The target is thiosulfate sulfurtransferase from Pseudomonadota.

Target sequence: MTEKGSRIPDEDPQAILDRARQRAREKGKDFTGEMTPEEAYAVLEKLPNAQLVDVRTQAERDFVGYPALGTHVEWETYPGMEYNPDFPAQLQSEVGTDTSQVLVFMCRSGGRSGKAAEAMARQGYAETYNLLQGFEGDKDEQGHRGKQGGWKAAGLPWEQK

Starting minibinder sequence: MSEEDKRIKNAVDFALKQSDEDEGLDEITKKNLLKKLEKVAKNFPDEKTRKQARELIKKLKAQ

Co-folded model of the target and the binder:
Amino acid sequence: MTEKGSRIPDEDPQAILDRARQRAREKGKDFTGEMTPEEAYAVLEKLPNAQLVDVRTQAERDFVGYPALGTHVEWETYPGMEYNPDFPAQLQSEVGTDTSQVLVFMCRSGGRSGKAAEAMARQGYAETYNLLQGFEGDKDEQGHRGKQGGWKAAGLPWEQK
Amino acid sequence: MSEEDKRIKNAVDFALKQSDEDEGLDEITKKNLLKKLEKVAKNFPDEKTRKQARELIKKLKAQ
């Protein structure tokens, strides 16, 4: 792959978190904040108590890859794409019980991860963030993904095995 | 069937069902996936999954 492809913010991670909180407040979200992939990467690099949580199915990770950092807890399972009722317990097992840590949830394009962030806010986690654009981004006017944002289009570290 | 085989079977099934929605795989993702799918198409124990892999290979090459 060619090179570092994105403009990662070089700023205090608290400024990033404040901006993310403002976005969620303006949109009336029931979780702490929303951030772009570049902002999330800056926070994850700079804050030791921050975790990226991929909530996609394992089939999606196998099909299109996954971030090179963070952990994985399925919000919905395949086959069926049904809600995973064990999600809160599995998340707690992966990230621990410290409800003050920064949790950044990621899915394909931001939908499931918003629901996960909201659910964990209701469980008492104080710092739940949705990754805008997700791993693959949203479809453009021609129905193509990967061109209008997302972790991969931002050039952030990812793997495909 | 091993757990790894179940995972591969689910991944191929998922990918084939989603192929009509996903037109924009990058070239590196597509190349890696095709390499893995060709092994599945040739050697995977389950005949249905082999057929699904062949169909997905055809769709990806046509993108």

Nothing here was tested at the bench: all structures and all effects on binding are a model's predictions.

What happens when R7N is made in the binder's first helix?

Prediction: The variant is predicted to bind more weakly. Arg7 rests against the target's Gln58 and forms a salt bridge with its Asp62. Asparagine is shorter and uncharged, so it probably cannot hold that acidic site, though the variant yields no reliable pose to check. The starting design remains the current lead.

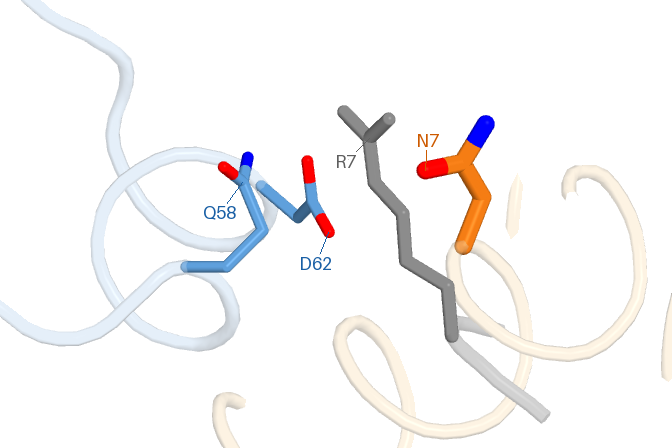
R7N laid onto the earlier pose near target Gln58 and Asp62, with the old side chain gray, the new one orange and target residues blue. In every panel, a dashed line is a polar contact in that particular model; the text counts only contacts that most of the models share.

How does the binder fare with A11F+T29S, in its first and third helices?

Prediction: The modelled interface is essentially unchanged in quality. Ala11 only grazes the target, whereas Phe11 lies against target Asp62 and Phe63. Thr29 packs against target Val64 and hydrogen-bonds to target Lys152, but Ser29 keeps neither interaction, and binder Lys36 also leaves target Lys161. Added packing may offset these losses. Neither replacement is kept.

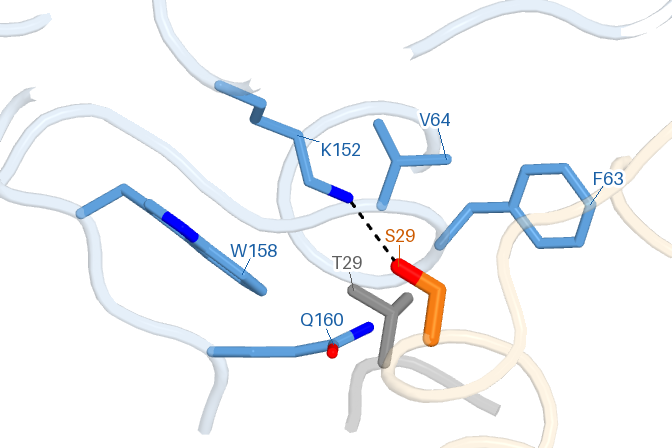
T29S with target Phe63, Val64, Lys152, Trp158 and Gln160.

What is the effect of D26N+K36L, in the loop before the third helix and in that helix itself?

Prediction: A large predicted loss follows, with no dependable pose. Binder Asp26 forms a salt bridge with target Lys152, while binder Lys36 lies along target Lys161 and hydrogen-bonds to its backbone. Asparagine lacks the charge for the first role and leucine lacks a side-chain donor for the second. Either could be responsible, and both are dropped.

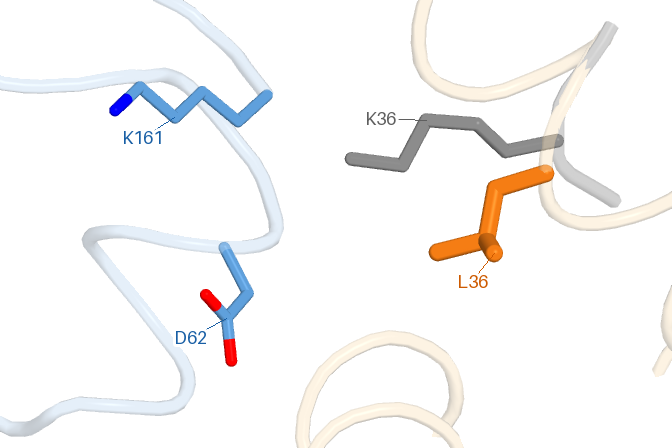
K36L laid onto the earlier pose, with target Asp62 and Lys161.

What comes of A15G+E23A, in the first and second helices?

Prediction: The modelled interface improves greatly. Gly15 gives up most of Ala15's contact with target Phe63. Glu23 only brushes target His144, but Ala23 settles against the target's Gly143 and His144 and makes a backbone-to-backbone hydrogen bond with Gly143. Binder Asp22 also gains a salt bridge to target Lys139. Smaller residues may let the binder approach this loop more closely, although their separate contributions are unknown. This variant becomes the current lead.

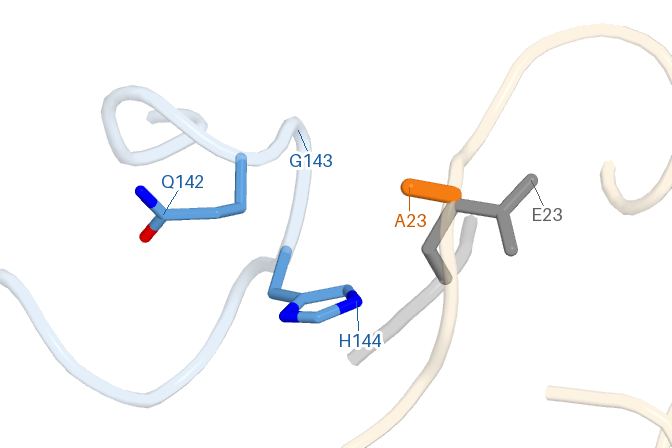
E23A with target Gln142, Gly143 and His144.

What does T29S do by itself in the current lead?

Prediction: The predicted effect is strongly negative. Serine lacks threonine's methyl group, and binder position 29 trades its packing on target Val64 and its hydrogen bond to Lys152 for a hydrogen bond to target Gln160. The second helix also rearranges: binder Ala23 loses its backbone bond, and binder Glu21 takes over from Asp22 in pairing with target Lys139. The methyl may help seat this version of the binder, so Thr29 stays.

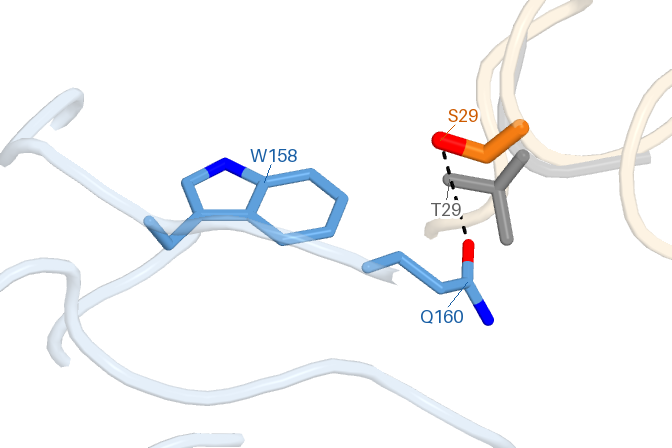
T29S with target Trp158 and Gln160, the old binder laid onto the new pose.

How does the calculation treat F14S+I28V, in the first and third helices?

Prediction: The pair is heavily disfavored, and no trustworthy pose emerges. Binder Phe14 packs among the target's Ala59, Glu60, Phe63 and Tyr78, and binder Ile28 leans on target Trp158. A small, polar serine would leave the first site largely empty, while valine trims the second contact. Losing the ring is the likelier cause, but it is not tested alone. The current lead stands.

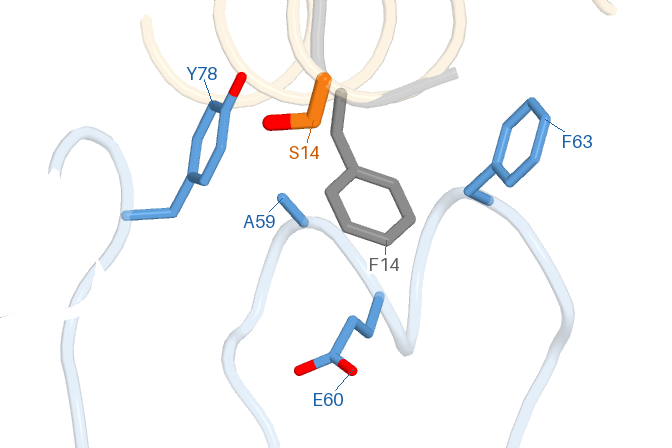
F14S laid onto the earlier pose, with target Ala59, Glu60, Phe63 and Tyr78.

What follows from R7A+L33F, also in the first and third helices?

Prediction: The result is a predicted loss. Ala7 hardly reaches target Gln58 and Asp62, so the salt bridge is gone. Phe33 retains Leu33's contact with target Phe63 and extends to Asp62, while binder Ala23 comes away from target Gly143. The missing charge fits the R7N result, but the added bulk could also contribute. Both replacements are discarded.

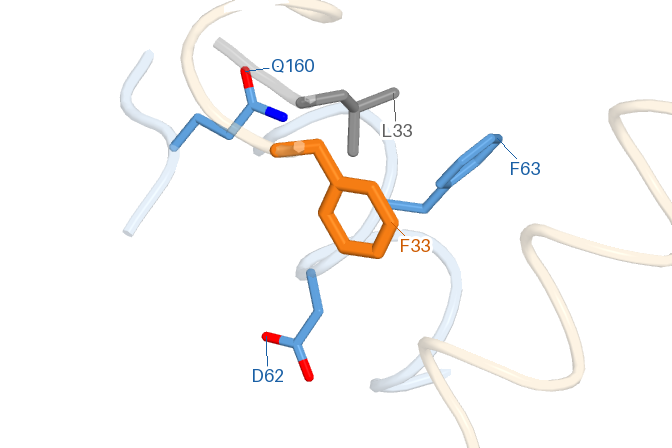
L33F with target Asp62, Phe63 and Gln160.

What happens when the current lead receives A11L+T29S?

Prediction: This variant is predicted to bind more tightly. Leu11 packs against target Asp62 and Phe63, which alanine scarcely reaches. Ser29 gives up Thr29's packing on target Val64 but keeps the hydrogen bond to Lys152 and adds bonds to target Gln160. Binder Arg7 and Leu25 gain packing on target Asp62 and Val64, respectively, although binder Ala23 leaves target Gly143.

Since T29S alone is strongly disfavored in the same background, Leu11 makes the difference, plausibly by filling space beside the target's Phe63 ring. Both replacements enter the current lead.

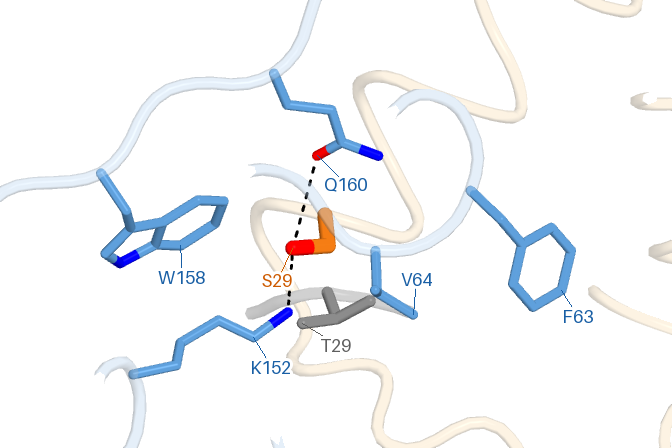
T29S with target Phe63, Val64, Lys152, Trp158 and Gln160.

What does the charge reversal E21R do in the second helix?

Prediction: The calculation shows no appreciable change. Binder Glu21 only skims target Gly143 and His144, and Arg21 only skims target Arg108. With neither side chain really engaged, the charge seems to matter little in this arrangement. Glu21 is retained.

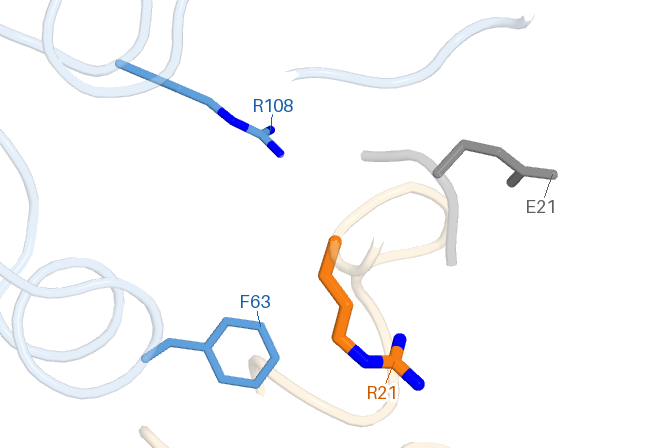
E21R with target Phe63 and Arg108, the old binder laid onto the new pose.

How does F14Y+Q18W, in the first helix and the loop after it, compare with the current lead?

Prediction: The predicted effect is about neutral. Tyr14 reproduces Phe14's packing on target Ala59, Glu60, Phe63 and Tyr78, along with its backbone hydrogen bond to Tyr78. Trp18 touches target Phe63 just as Gln18 does. The site appears to accept either ring at position 14, and the larger residues find no new partners. Neither is carried forward.

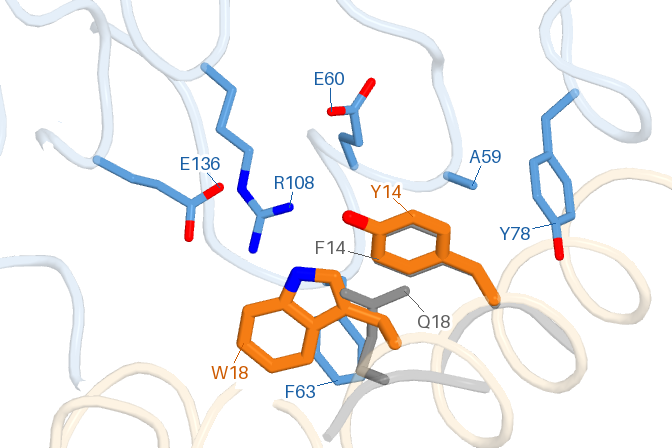
F14Y+Q18W with target Ala59, Glu60, Phe63, Tyr78, Arg108 and Glu136.

What is the outcome of L33F on its own?

Prediction: The modelled interface deteriorates sharply. Both Leu33 and Phe33 pack against target Phe63. Elsewhere, binder Leu11 gains contact with target Ala59, and binder Arg7 loses its packing on target Asp62. These small changes do not explain so large an effect, though a rigid ring may fit here less well than leucine. Leu33 stays.

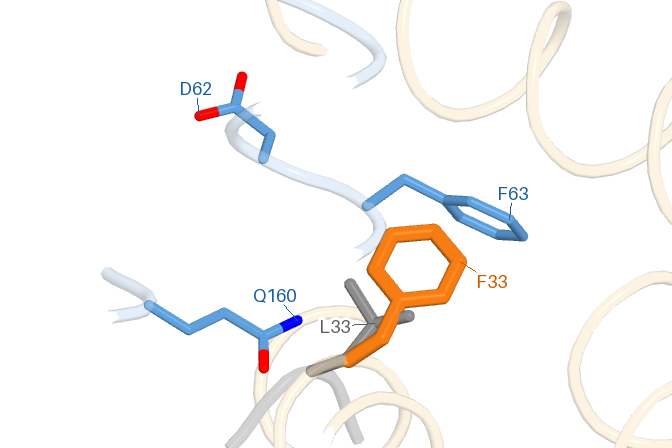
L33F with target Asp62, Phe63 and Gln160.

What happens with D22L in the second helix?

Prediction: There is a predicted gain. Binder Asp22 gives up salt bridges with target Arg108 and Arg145, and Leu22 packs against target Phe63 instead. Binder Asp20 takes over the charged role, pairing with the target's Arg108, Lys139 and Arg145, while binder Leu25 loses contact with target Val64. The binder thus seems to add hydrophobic cover while still satisfying the basic patch. D22L joins the current lead.

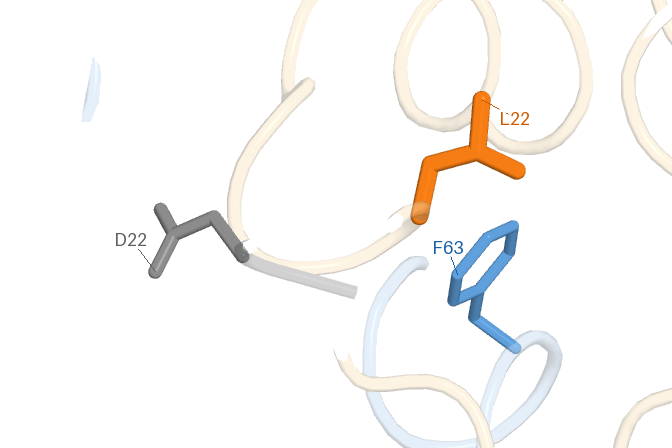
D22L with target Phe63, the old binder laid onto the new pose.

What does the reversion L11A do at this point?

Prediction: The variant is predicted to bind far more weakly. Ala11 makes only glancing contact with target Asp62 and Phe63, where Leu11 packs, and the pose shifts. Binder Asp20 loses its salt bridges to the basic patch, although binder Glu21 picks up target Lys139 and Arg145 and binder Gln18 bonds to target Arg108. Leu11 apparently positions the binder as well as filling a local gap, and it is retained.

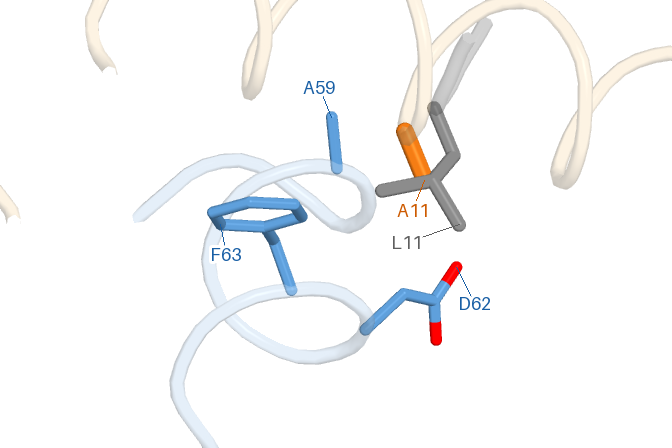
L11A with target Ala59, Asp62 and Phe63.

How does the design respond to D13A+E21A, in the first and second helices?

Prediction: The calculation disfavors it. Binder Asp13 packs against and hydrogen-bonds to target Tyr78, which Ala13 hardly touches. Binder Glu21 now forms a salt bridge with target Arg108, while also lying near the like charges of target Glu60 and Glu136. Ala21 removes both attraction and repulsion but stays against target Phe63. Binder Gly24 also loses its backbone bond to target Arg145. The lost polar contacts may outweigh any relief from repulsion, though the replacements cannot be judged separately. The current lead is unchanged.

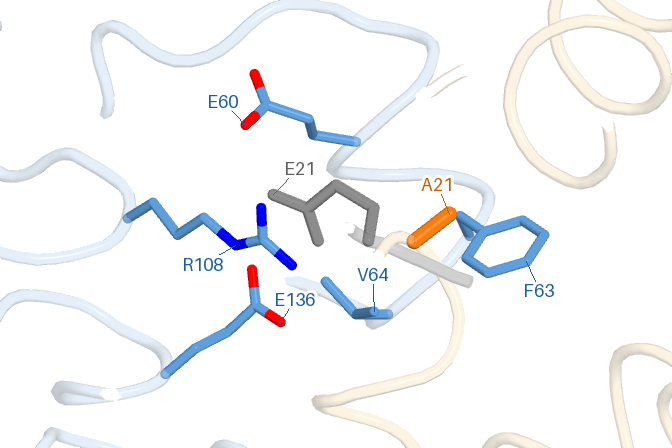
E21A with target Glu60, Phe63, Val64, Arg108 and Glu136.

What results from L33Y in the third helix?

Prediction: The predicted loss is large. Tyr33 still meets target Phe63, and binder Glu21 and Lys36 find new polar contacts. However, binder Asp20 loses target Arg108 and Arg145, and binder Ser29 loses its backbone bond to target Gln160. Together with L33F, this suggests that a ring at position 33 disturbs the fit of other residues. Leucine is kept.

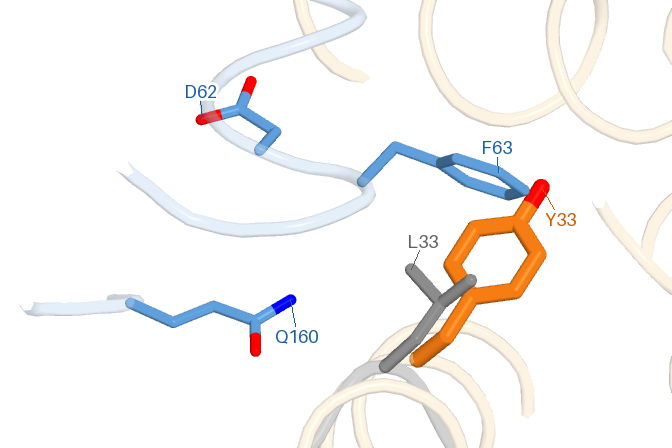
L33Y with target Asp62, Phe63 and Gln160.

What is the effect of R7M+D13H, both in the first helix?

Prediction: The modelled interface deteriorates severely. Met7 still lies against target Gln58 but loses Arg7's packing and salt bridge with target Asp62. His13 preserves packing and a hydrogen bond with target Tyr78, though not Asp13's backbone bond. Every variant that removes Arg7 is disfavored, which points to its charge, but His13 may share the responsibility. Neither replacement is adopted.

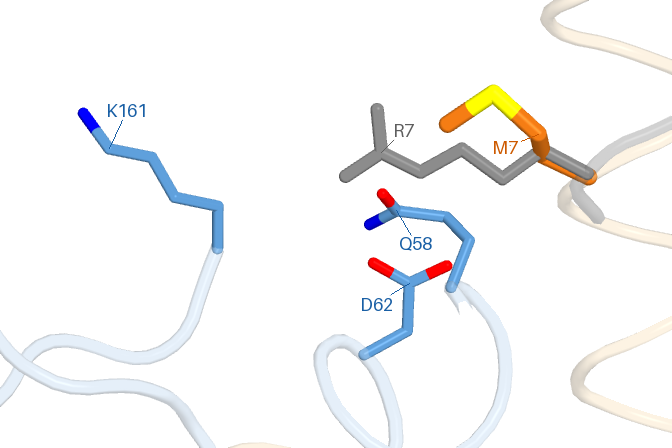
R7M with target Gln58, Asp62 and Lys161.

The best design overall carries A11L+A15G+D22L+E23A+T29S. It is strongly favored over the starting design by the calculation, and its interface is predicted with confidence.

Final sequence: MSEEDKRIKNLVDFGLKQSDELAGLDEISKKNLLKKLEKVAKNFPDEKTRKQARELIKKLKAQ

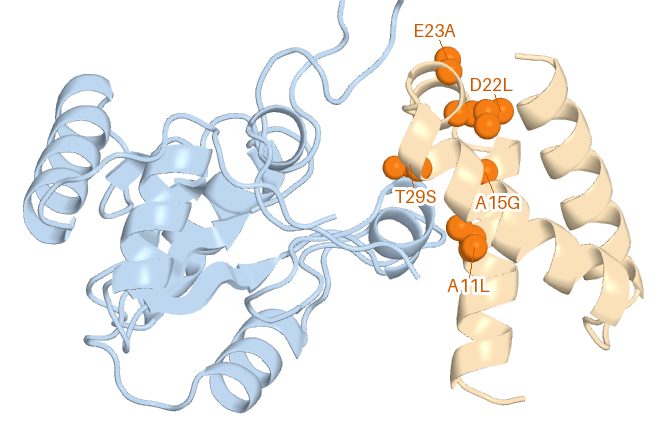
The whole final complex, with the target pale blue, the binder pale orange and side chains that differ from the start as orange spheres.

The predictions favor a binder that surrounds the target's Phe63 with hydrophobic side chains: leucines at binder positions 11, 22, 25 and 33, and phenylalanine or tyrosine at 14, which also reaches target Tyr78. Around this core they favor matched polar partners. Binder Arg7 pairs with target Asp62, binder Asp13 bonds to target Tyr78, binder Asp20 faces the target's Arg108, Lys139 and Arg145, and binder Asp26 meets target Lys152. Small residues at binder positions 15 and 23 are favored as a pair, and binder Ser29, bonded to target Lys152 and Gln160, is accepted in the best design alongside Leu11.

The predictions argue against an aromatic ring at binder position 33, an uncharged residue at 7, and alanine at 11 together with serine at 29. With less certainty, because the replacements come in pairs, they also discourage shrinking binder Phe14 or Ile28 and removing the charges of binder Asp13, Asp26 or Lys36.